# Fitting a nanobody to a bacterial glyoxalase family protein

How does a binder cover greasy side chains without stranding the polar groups beside them? This site on a bacterial glyoxalase family protein mixes methionines, valines and aromatic rings with glutamates and amides. Burying the first kind is generally favorable, while burying the second costs energy unless new partners replace the lost water.

Target sequence: MLKKLWCNMMVADVNKAIEFYADVLGFQHVMSVPMGAEEVLFQHDRNKVLVYALIKNGDIELMLQEQKSLRENIPAFADSADISSSAVLYFEVDDLETLAARLKTQCEVVRDLHDTFYGMKEFYVKDLNGYVLGFAQPAAR

Starting nanobody: QVQLQESGGGLVQAGGSLRLSCAASGNAYGTNYMGWYRQAPGKEREFVAAIFPGGATFYADSVKGRFTISRDNAKNTVYLQMNSLKPEDTAVYYCASLLGNYWGQGTQVTVSS

Folding the sequences together gives this model.
């Protein structure tokens, strides 16, 4: 029986990823671990090189792990090429048009704002590491 | 609510080994991010090791290569295997639930020269 899902995303720079998800999607820093692991930080310290972070928006949690650290932890990622994924993080959001207008200035747009046959308005971008983020809201009638 | 109980401390000669245990009970979310800290007399409590979901482990430089944190999910217990102990490792060792800021009462480790 599944109990909980954590998505652990390989990232090139944990500080930049924390800032991206905070600025773009309102995620809050929960904790992080600096390189050398002399402490666990409960406030974001941009002056330290980080290997890991946990970030949260409501009930949605993401783990961010620096690529060398994650490759060492998960042998399947050892010696692999660039950070990549064939999965989409798909979010239902409020006020998609306001979000999309802001994201166009911050992110590579993968698919611009459009309506779908199944009644959703959607917008897709790439994050700083190339992960595809999808955003959806029920379309107006 | 998380409750933490450390055990396994004691007196050991330099170069020896000890294994500390931390039995955790309570909220599963609060027991997913566990760590060990230590406090020597007259010093501030310092980070030793942490274990996170997916088996990610992190160590303070002063213990890396000598200490190993591990977890037995069936027993809801976190361990700290301490090898090649030095007198500088003498401290009270505390288990912690990092997200809830829960702490055990601590277990004394004393390393004699």
């Amino acid at each position: 029986m599944l109990k909980k899902l954590w998505c652990n995303m390989m990232v090139a720079d944990v500080n930049k990823a924390i800032e991206f998800y905070a600025d773009v999607l309102g995620f809050q820093h929960v904790m992080s671990v600096p390189m050398g692991a002399e402490e666990v930080l409960f406030q974001h310290d941009r002056n330290k090189v980080l290997v890991y972070a946990l970030i949260k928006n409501g009930d949605i949690e993401l783990m961010l792990q620096e690529q060398k650290s994650l490759r060492e932890n998960i042998p399947a990622f050892a010696d692999s090429a660039d950070i990549s994924s064939s999965a989409v993080l798909y979010f239902e959001v409020d006020d998609l048009e306001t979000l999309a207008a802001r994201l166009k200035t911050q992110c590579e747009v993968v698919r611009d704002l459009h309506d779908t046959f199944y009644g959703m308005k959607e917008f897709y971008v790439k994050d700083l590491n190339g992960y595809v983020l999808g955003f959806a809201q029920p379309a107006a009638r | 609510q998380v409750q933490l109980q450390e055990s396994g401390g004691g007196l050991v000669q330099a170069g020896g080994s000890l294994r500390l245990s931390c039995a955790a009970s309570g909220n599963a979310y609060g027991t997913n991010y566990m760590g060990w800290y230590r406090q020597a007399p007259g010093k501030e409590r310092e980070f030793v090791a942490a274990i996170f979901p997916g088996g990610a482990t992190f160590y303070a430089d002063s213990v890396k290569g000598r200490f190993t944190i591990s977890r037995d999910n069936a027993k809801n217990t976190v361990y700290l295997q301490m090898n090649s102990l030095k007198p500088e490792d003498t401290a009270v060792y505390y288990c912690a639930s990092l997200l809830g800021n829960y702490w055990g009462q601590g277990t004394q480790v004393t390393v004699s020269s």

Every structure here is computed, and every verdict on binding is a prediction drawn from a modeled interface, with nothing measured. Numbering runs sequentially along each chain, without an antibody scheme. Each design modifies the incumbent, the best design so far.

## Phe52→Lys + Tyr59→Val

In the binder's CDR2, Phe52 rests against target Met31, Val33 and Tyr52, while Tyr59 grazes target Gly36 and Ala37. What happens with lysine and valine in their places?

Prediction: Binding is far weaker, with no reliable pose. Putting a charge against a hydrophobic patch is a plausible cause, though the two replacements are not separated.

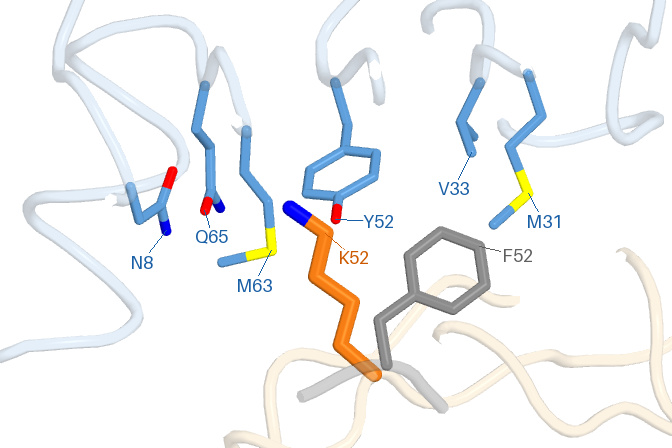
Phe52→Lys laid onto the incumbent's pose, with the old side chain gray, the new one orange, and target residues including Met31, Val33 and Tyr52 blue. Dashes in these pictures mark polar contacts in a single prediction; a bond that most other predictions lack is treated as absent in the text.

## Tyr33→Arg

Binder Tyr33, in CDR1, hydrogen-bonds to target Trp6 and lies against Met31 and Leu54. How does arginine, another hydrogen-bond donor, fare?

Prediction: Modeled binding is much weaker, and the nanobody cannot be placed confidently. A charged group probably suits these nonpolar neighbors poorly.

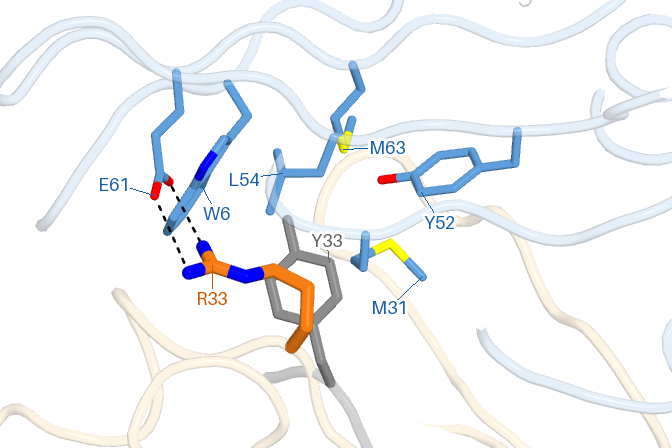
Tyr33→Arg beside target Trp6, Met31 and Leu54.

## Asn32→Trp + Tyr59→Trp

The binder's CDR1 residue Asn32 touches target Trp6, and its Tyr59 skims target Gly36 and Ala37. What do two large indole rings do?

Prediction: Binding is about the same, so the start remains the incumbent. Each tryptophan repeats its predecessor's contacts, suggesting that the added bulk finds little more to cover.

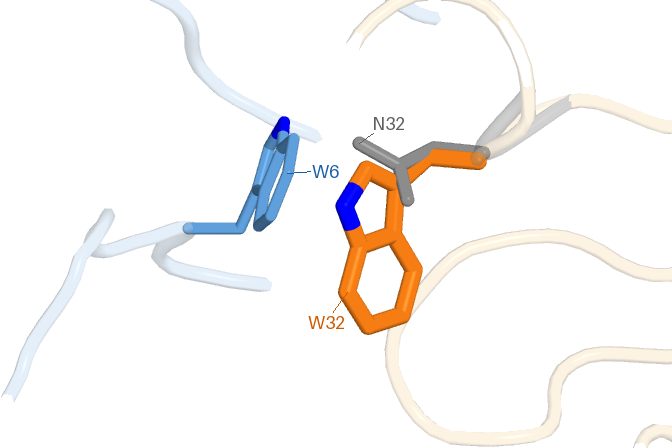
Asn32→Trp beside target Trp6.

## Asn32→Val

What if binder Asn32, lying against target Trp6, becomes a small hydrophobic valine?

Prediction: Computed binding is essentially unchanged, and valine is not kept. Val32 still touches Trp6, while binder Tyr29 gains contact with target Trp6 and binder Leu98 with target Met31. Position 32 seems tolerant of quite different neutral side chains.

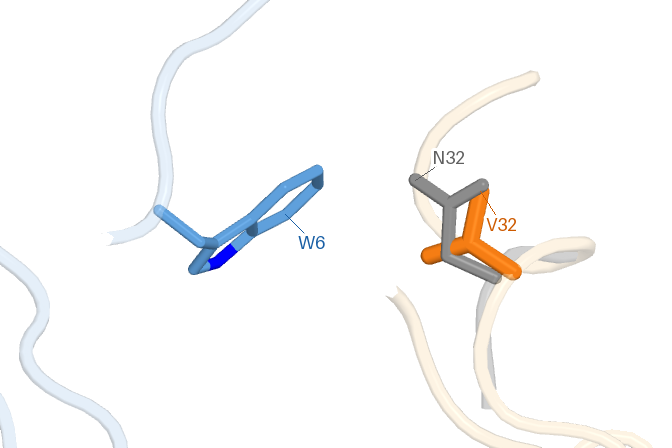
Asn32→Val next to target Trp6.

## Tyr33→Leu

Binder Tyr33 offers a hydrogen bond to target Trp6 and packing to Met31 and Leu54. How does leucine compare?

Prediction: Binding comes out far weaker, without a dependable pose. Hydrophobicity alone appears insufficient here, and the reach or flatness of a ring may matter.

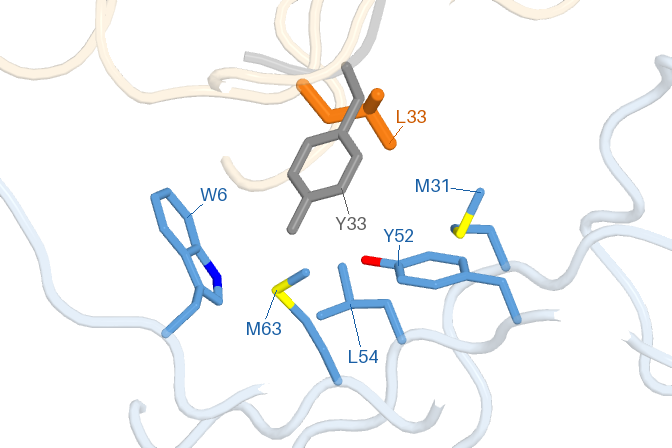
Tyr33→Leu among target Trp6, Met31 and Leu54.

## Phe58→Lys + Tyr59→Phe

In CDR2, binder Phe58 covers target Val33, Val51 and Tyr52, while its neighbor Tyr59 brushes target Gly36 and Ala37. What follows when the first becomes lysine and the second loses its hydroxyl?

Prediction: Expected binding is much weaker, and no convincing complex forms. Losing the ring at 58 is the likelier cause, since it makes the closer contacts.

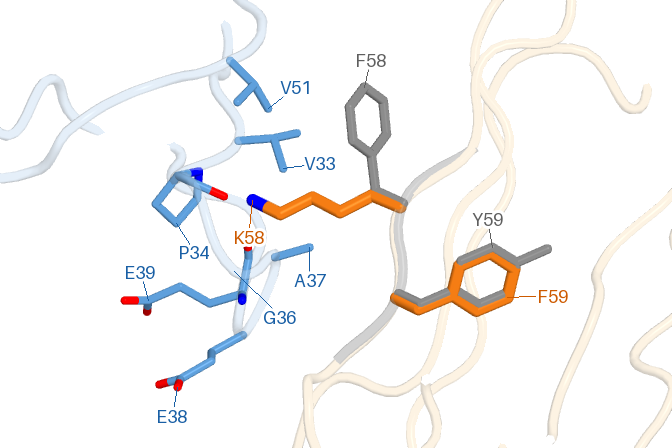
Phe58→Lys + Tyr59→Phe laid onto the incumbent's pose near target Val33, Gly36, Ala37 and Val51.

## Pro53→Glu + Leu99→Phe

Binder Pro53 in CDR2 meets target Trp6 and Met63, and binder Leu99 in CDR3 meets target Met31 and Leu54. How are an acid and a larger hydrophobe received?

Prediction: Binding is far weaker and the pose uncertain. A buried carboxylate, a loosened loop or a crowded ring could each be responsible.

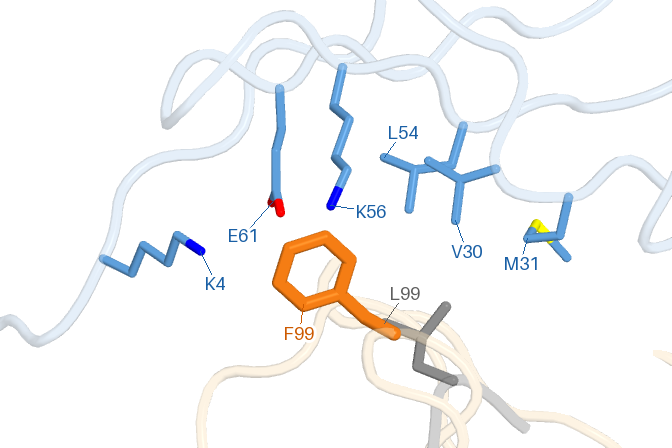
Leu99→Phe near target Val30, Met31 and Leu54.

## Tyr33→Leu + Phe52→Asn

Both binder rings touch target Met31, with Tyr33 also reaching target Trp6 and Leu54, and Phe52 target Val33 and Tyr52. What about smaller side chains at both positions?

Prediction: Modeled binding is again much weaker, with no trustworthy pose. Leu33 alone already does this, so we learn little about Asn52.

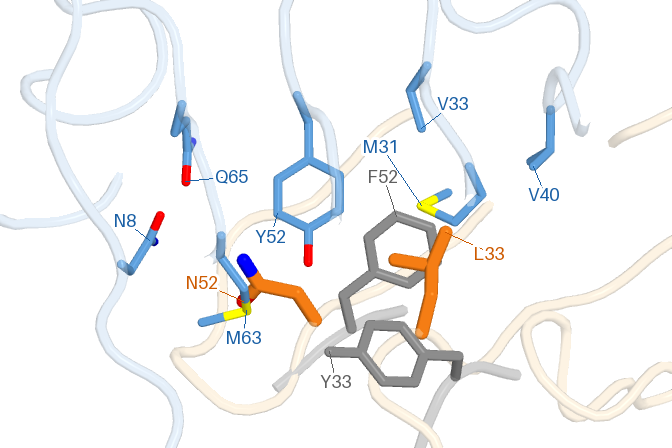
Tyr33→Leu + Phe52→Asn around target Met31, Val33 and Tyr52.

## Tyr59→Lys + Leu98→Ala

Binder Tyr59 just reaches target Gly36 and Ala37, while Leu98 in CDR3 leans on target Phe42. What comes of adding a charge at one and trimming the other?

Prediction: Binding is far weaker, and the placement is unresolved. Alanine may be too short to cover Phe42, although the lysine could contribute.

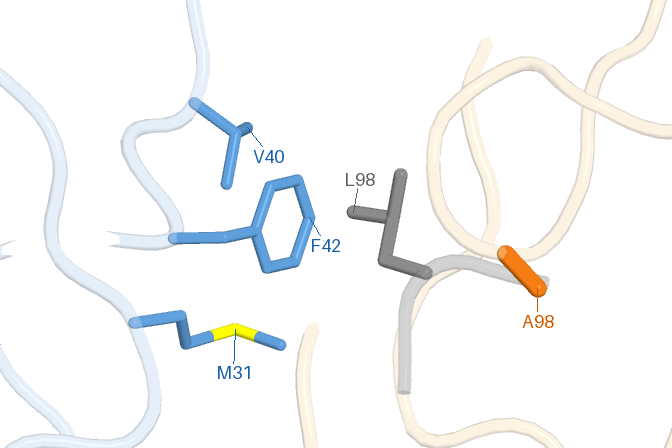
Leu98→Ala facing target Met31, Val40 and Phe42.

## Asn32→Asp + Ala56→Glu

Binder Asn32 contacts target Trp6, and Ala56 in CDR2 lightly touches target Gln65 and Asn73. How does the site respond to two acids?

Prediction: Computed binding is much weaker, without a credible pose. Either carboxylate might lose water without finding a compensating partner.

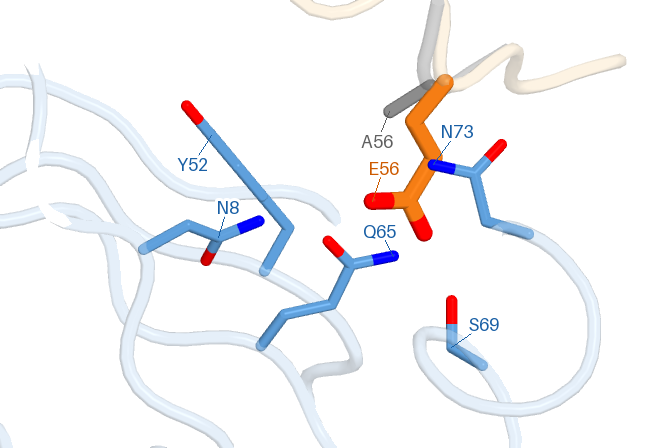
Ala56→Glu laid onto the incumbent's pose near target Tyr52, Gln65 and Asn73.

## Tyr59→Arg

Binder Tyr59 makes only glancing contact with target Gly36 and Ala37. What does arginine do as the sole replacement?

Prediction: Binding is stronger, and this design becomes the incumbent. Arg59 itself still only grazes those residues, but binder Asp61 gains a backbone-to-backbone hydrogen bond with target Gly36. The benefit may be indirect, as arginine's own contacts do not explain it.

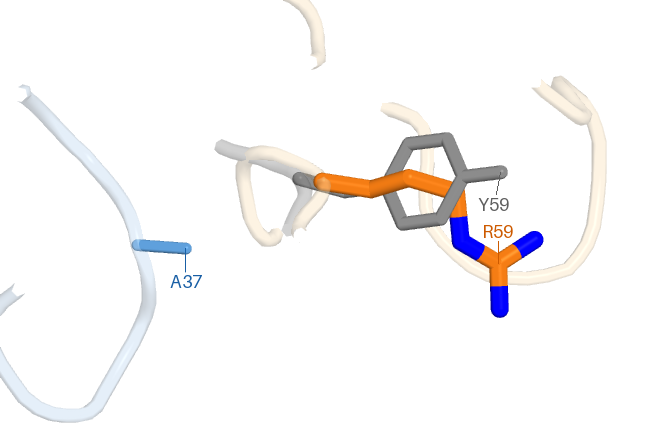
Tyr59→Arg beside target Ala37.

## Tyr33→Phe + Thr57→Tyr

Binder Tyr33 hydrogen-bonds to target Trp6 and covers Met31 and Leu54, while Thr57 in CDR2 scarcely meets target Asn73. What if the first loses its hydroxyl and the second gains a ring?

Prediction: Modeled binding is stronger, and both replacements join Arg59 in the incumbent. Phe33 gives up the hydrogen bond but nestles against all three target residues. Tyr57 lies against Asn73 and makes a backbone hydrogen bond with it, and binder Tyr29 picks up target Trp6. Either replacement may supply the gain, but the hydroxyl at 33 looks dispensable.

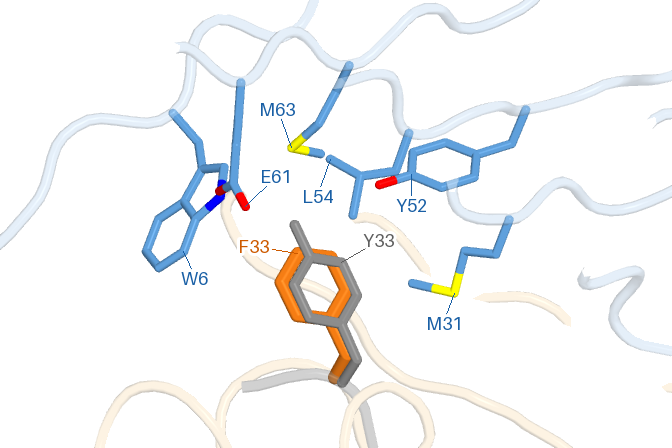
Tyr33→Phe among target Trp6, Met31 and Leu54.

## Phe58→Pro + Leu98→Pro

Binder Phe58 sits on target Val33, Val51 and Tyr52, and binder Leu98 on target Phe42. What do two prolines change?

Prediction: Binding is far weaker. Pro98 retains Phe42, while Pro58 keeps Val33 but trades its other partners for target Ala37 and Val40. Despite new contacts elsewhere, binder Phe33 loses target Met31 and binder Tyr57 loses target Asn73. Proline's constrained backbone may shift the wider interface.

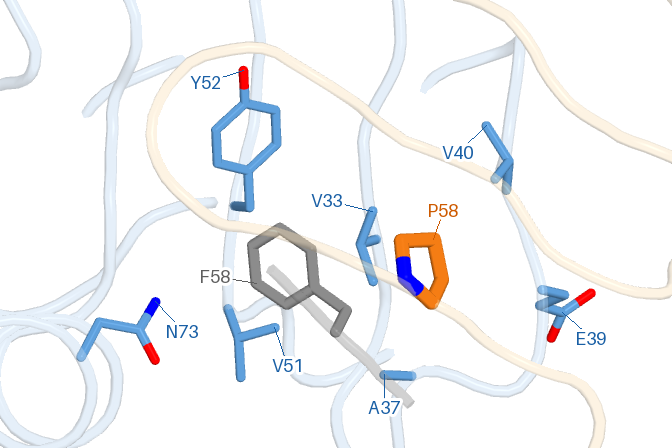
Phe58→Pro with target Val33, Ala37, Val40, Val51 and Tyr52.

## Ala56→Ile + Arg59→Ile

Binder Ala56 now lies just within reach of target Asn8, Met63, Gln65 and Asn73, and binder Arg59 brushes target Gly36 and Ala37. How does isoleucine fare at both?

Prediction: Expected binding is stronger, making this the incumbent. Ile56 fits against target Tyr52, Met63, Gln65, Asn73 and Ile74, whereas Ile59 remains peripheral. Filling space left by alanine is the likely explanation, though no design isolates it.

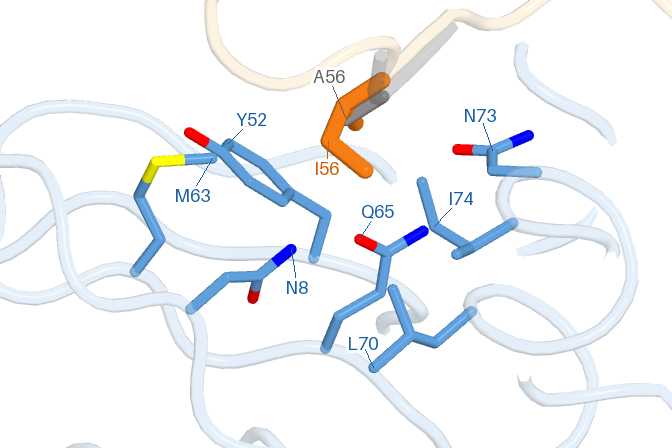
Ala56→Ile amid target Tyr52, Met63, Gln65, Asn73 and Ile74.

## Phe52→Met + Pro53→Leu

Binder Phe52 contacts target Met31, Val33 and Tyr52, and binder Pro53 contacts target Trp6. What happens with more flexible hydrophobes?

Prediction: Binding is weaker, so neither is kept. Met52 loses Val33, while Leu53 retains Trp6. Binder Leu98 gains target Val40, but binder Asn32 and Phe33 leave Trp6, and binder Ile56 leaves target Met63. The more rigid original pair may help seat its neighbors.

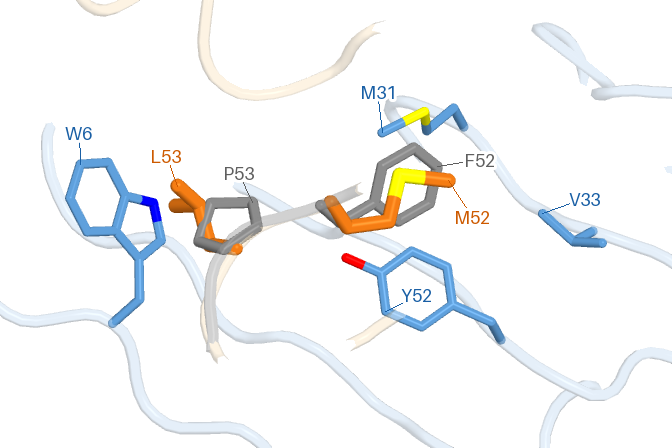
Phe52→Met + Pro53→Leu near target Trp6, Met31, Val33 and Tyr52.

## Gly54→Ala + Phe58→Tyr

In CDR2, binder Gly54 grazes target Ile74, and binder Phe58 covers target Val33, Val51 and Tyr52. What difference do a methyl and a hydroxyl make?

Prediction: Computed binding is much weaker. Tyr58 keeps the ring's contacts and adds a hydrogen bond to target Ser69, but Ala54 has no consistent partner, and binder Ile56 loses target Met63, Gln65 and Asn73. Either addition could displace the loop, since glycine allows backbone angles that alanine resists and a hydroxyl needs room.

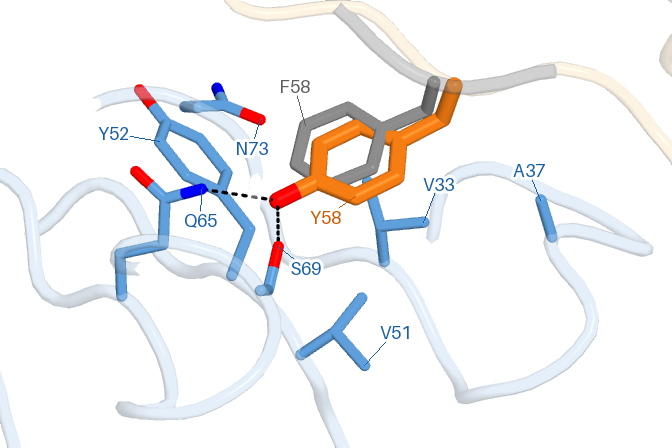
Phe58→Tyr beside target Val33, Val51, Tyr52 and Ser69.

## Tyr57→Asp

Binder Tyr57 engages target Asn73 through packing and a backbone hydrogen bond. How does a short acid compare?

Prediction: Binding is weaker, and the incumbent stands. Asp57 hardly reaches Asn73, binder Ile56 loses target Met63 and Gln65, and binder Lys64 loses its salt bridge to target Glu72. Lost ring packing and repulsion from Glu72 are both plausible reasons.

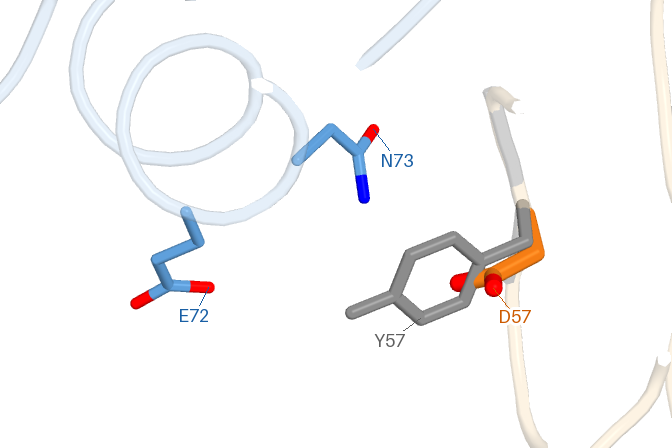
Tyr57→Asp near target Glu72 and Asn73.

## What does this target want from a binder?

The best design overall is Tyr33→Phe + Ala56→Ile + Thr57→Tyr + Tyr59→Ile. Its predicted binding is far stronger than the start's, and its interface is modeled with confidence.

Final nanobody: QVQLQESGGGLVQAGGSLRLSCAASGNAYGTNFMGWYRQAPGKEREFVAAIFPGGIYFIADSVKGRFTISRDNAKNTVYLQMNSLKPEDTAVYYCASLLGNYWGQGTQVTVSS

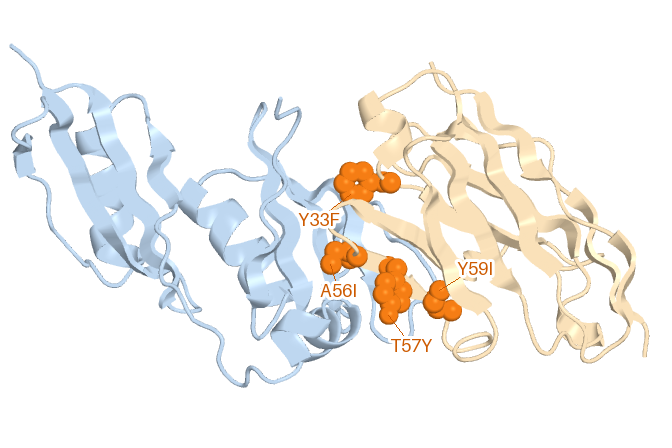
The final complex, with the target pale blue, the binder pale orange and side chains that differ from the start as orange spheres.

The predictions favor a hydrophobic center with aromatic rings at binder positions 33, 52 and 58, covering target Trp6, Met31, Val33, Val51, Tyr52 and Leu54. Phenylalanine serves at all three. Beside them, the favored design has a branched hydrophobe at 56, reaching target Met63 and Ile74, and tyrosine at 57 against target Asn73.

They also favor keeping binder Pro53, Gly54, Leu98 and Leu99, although each is changed only alongside another replacement. Binder Tyr29, which hydrogen-bonds to target Glu61, and framework Phe47, which covers target Ala37 through Val40, take part in the interface but go untested. Binder position 32 accepts varied neutral residues, and the best designs in turn carry tyrosine, arginine and isoleucine at the peripheral position 59.

The predictions argue against losing the ring at 33 or placing an acid at 57. With less certainty, because the replacements come in pairs, they disfavor charges at 32, 52, 53, 56 and 58, prolines at 58 and 98, and a new hydrogen bond that comes at the expense of neighboring packing.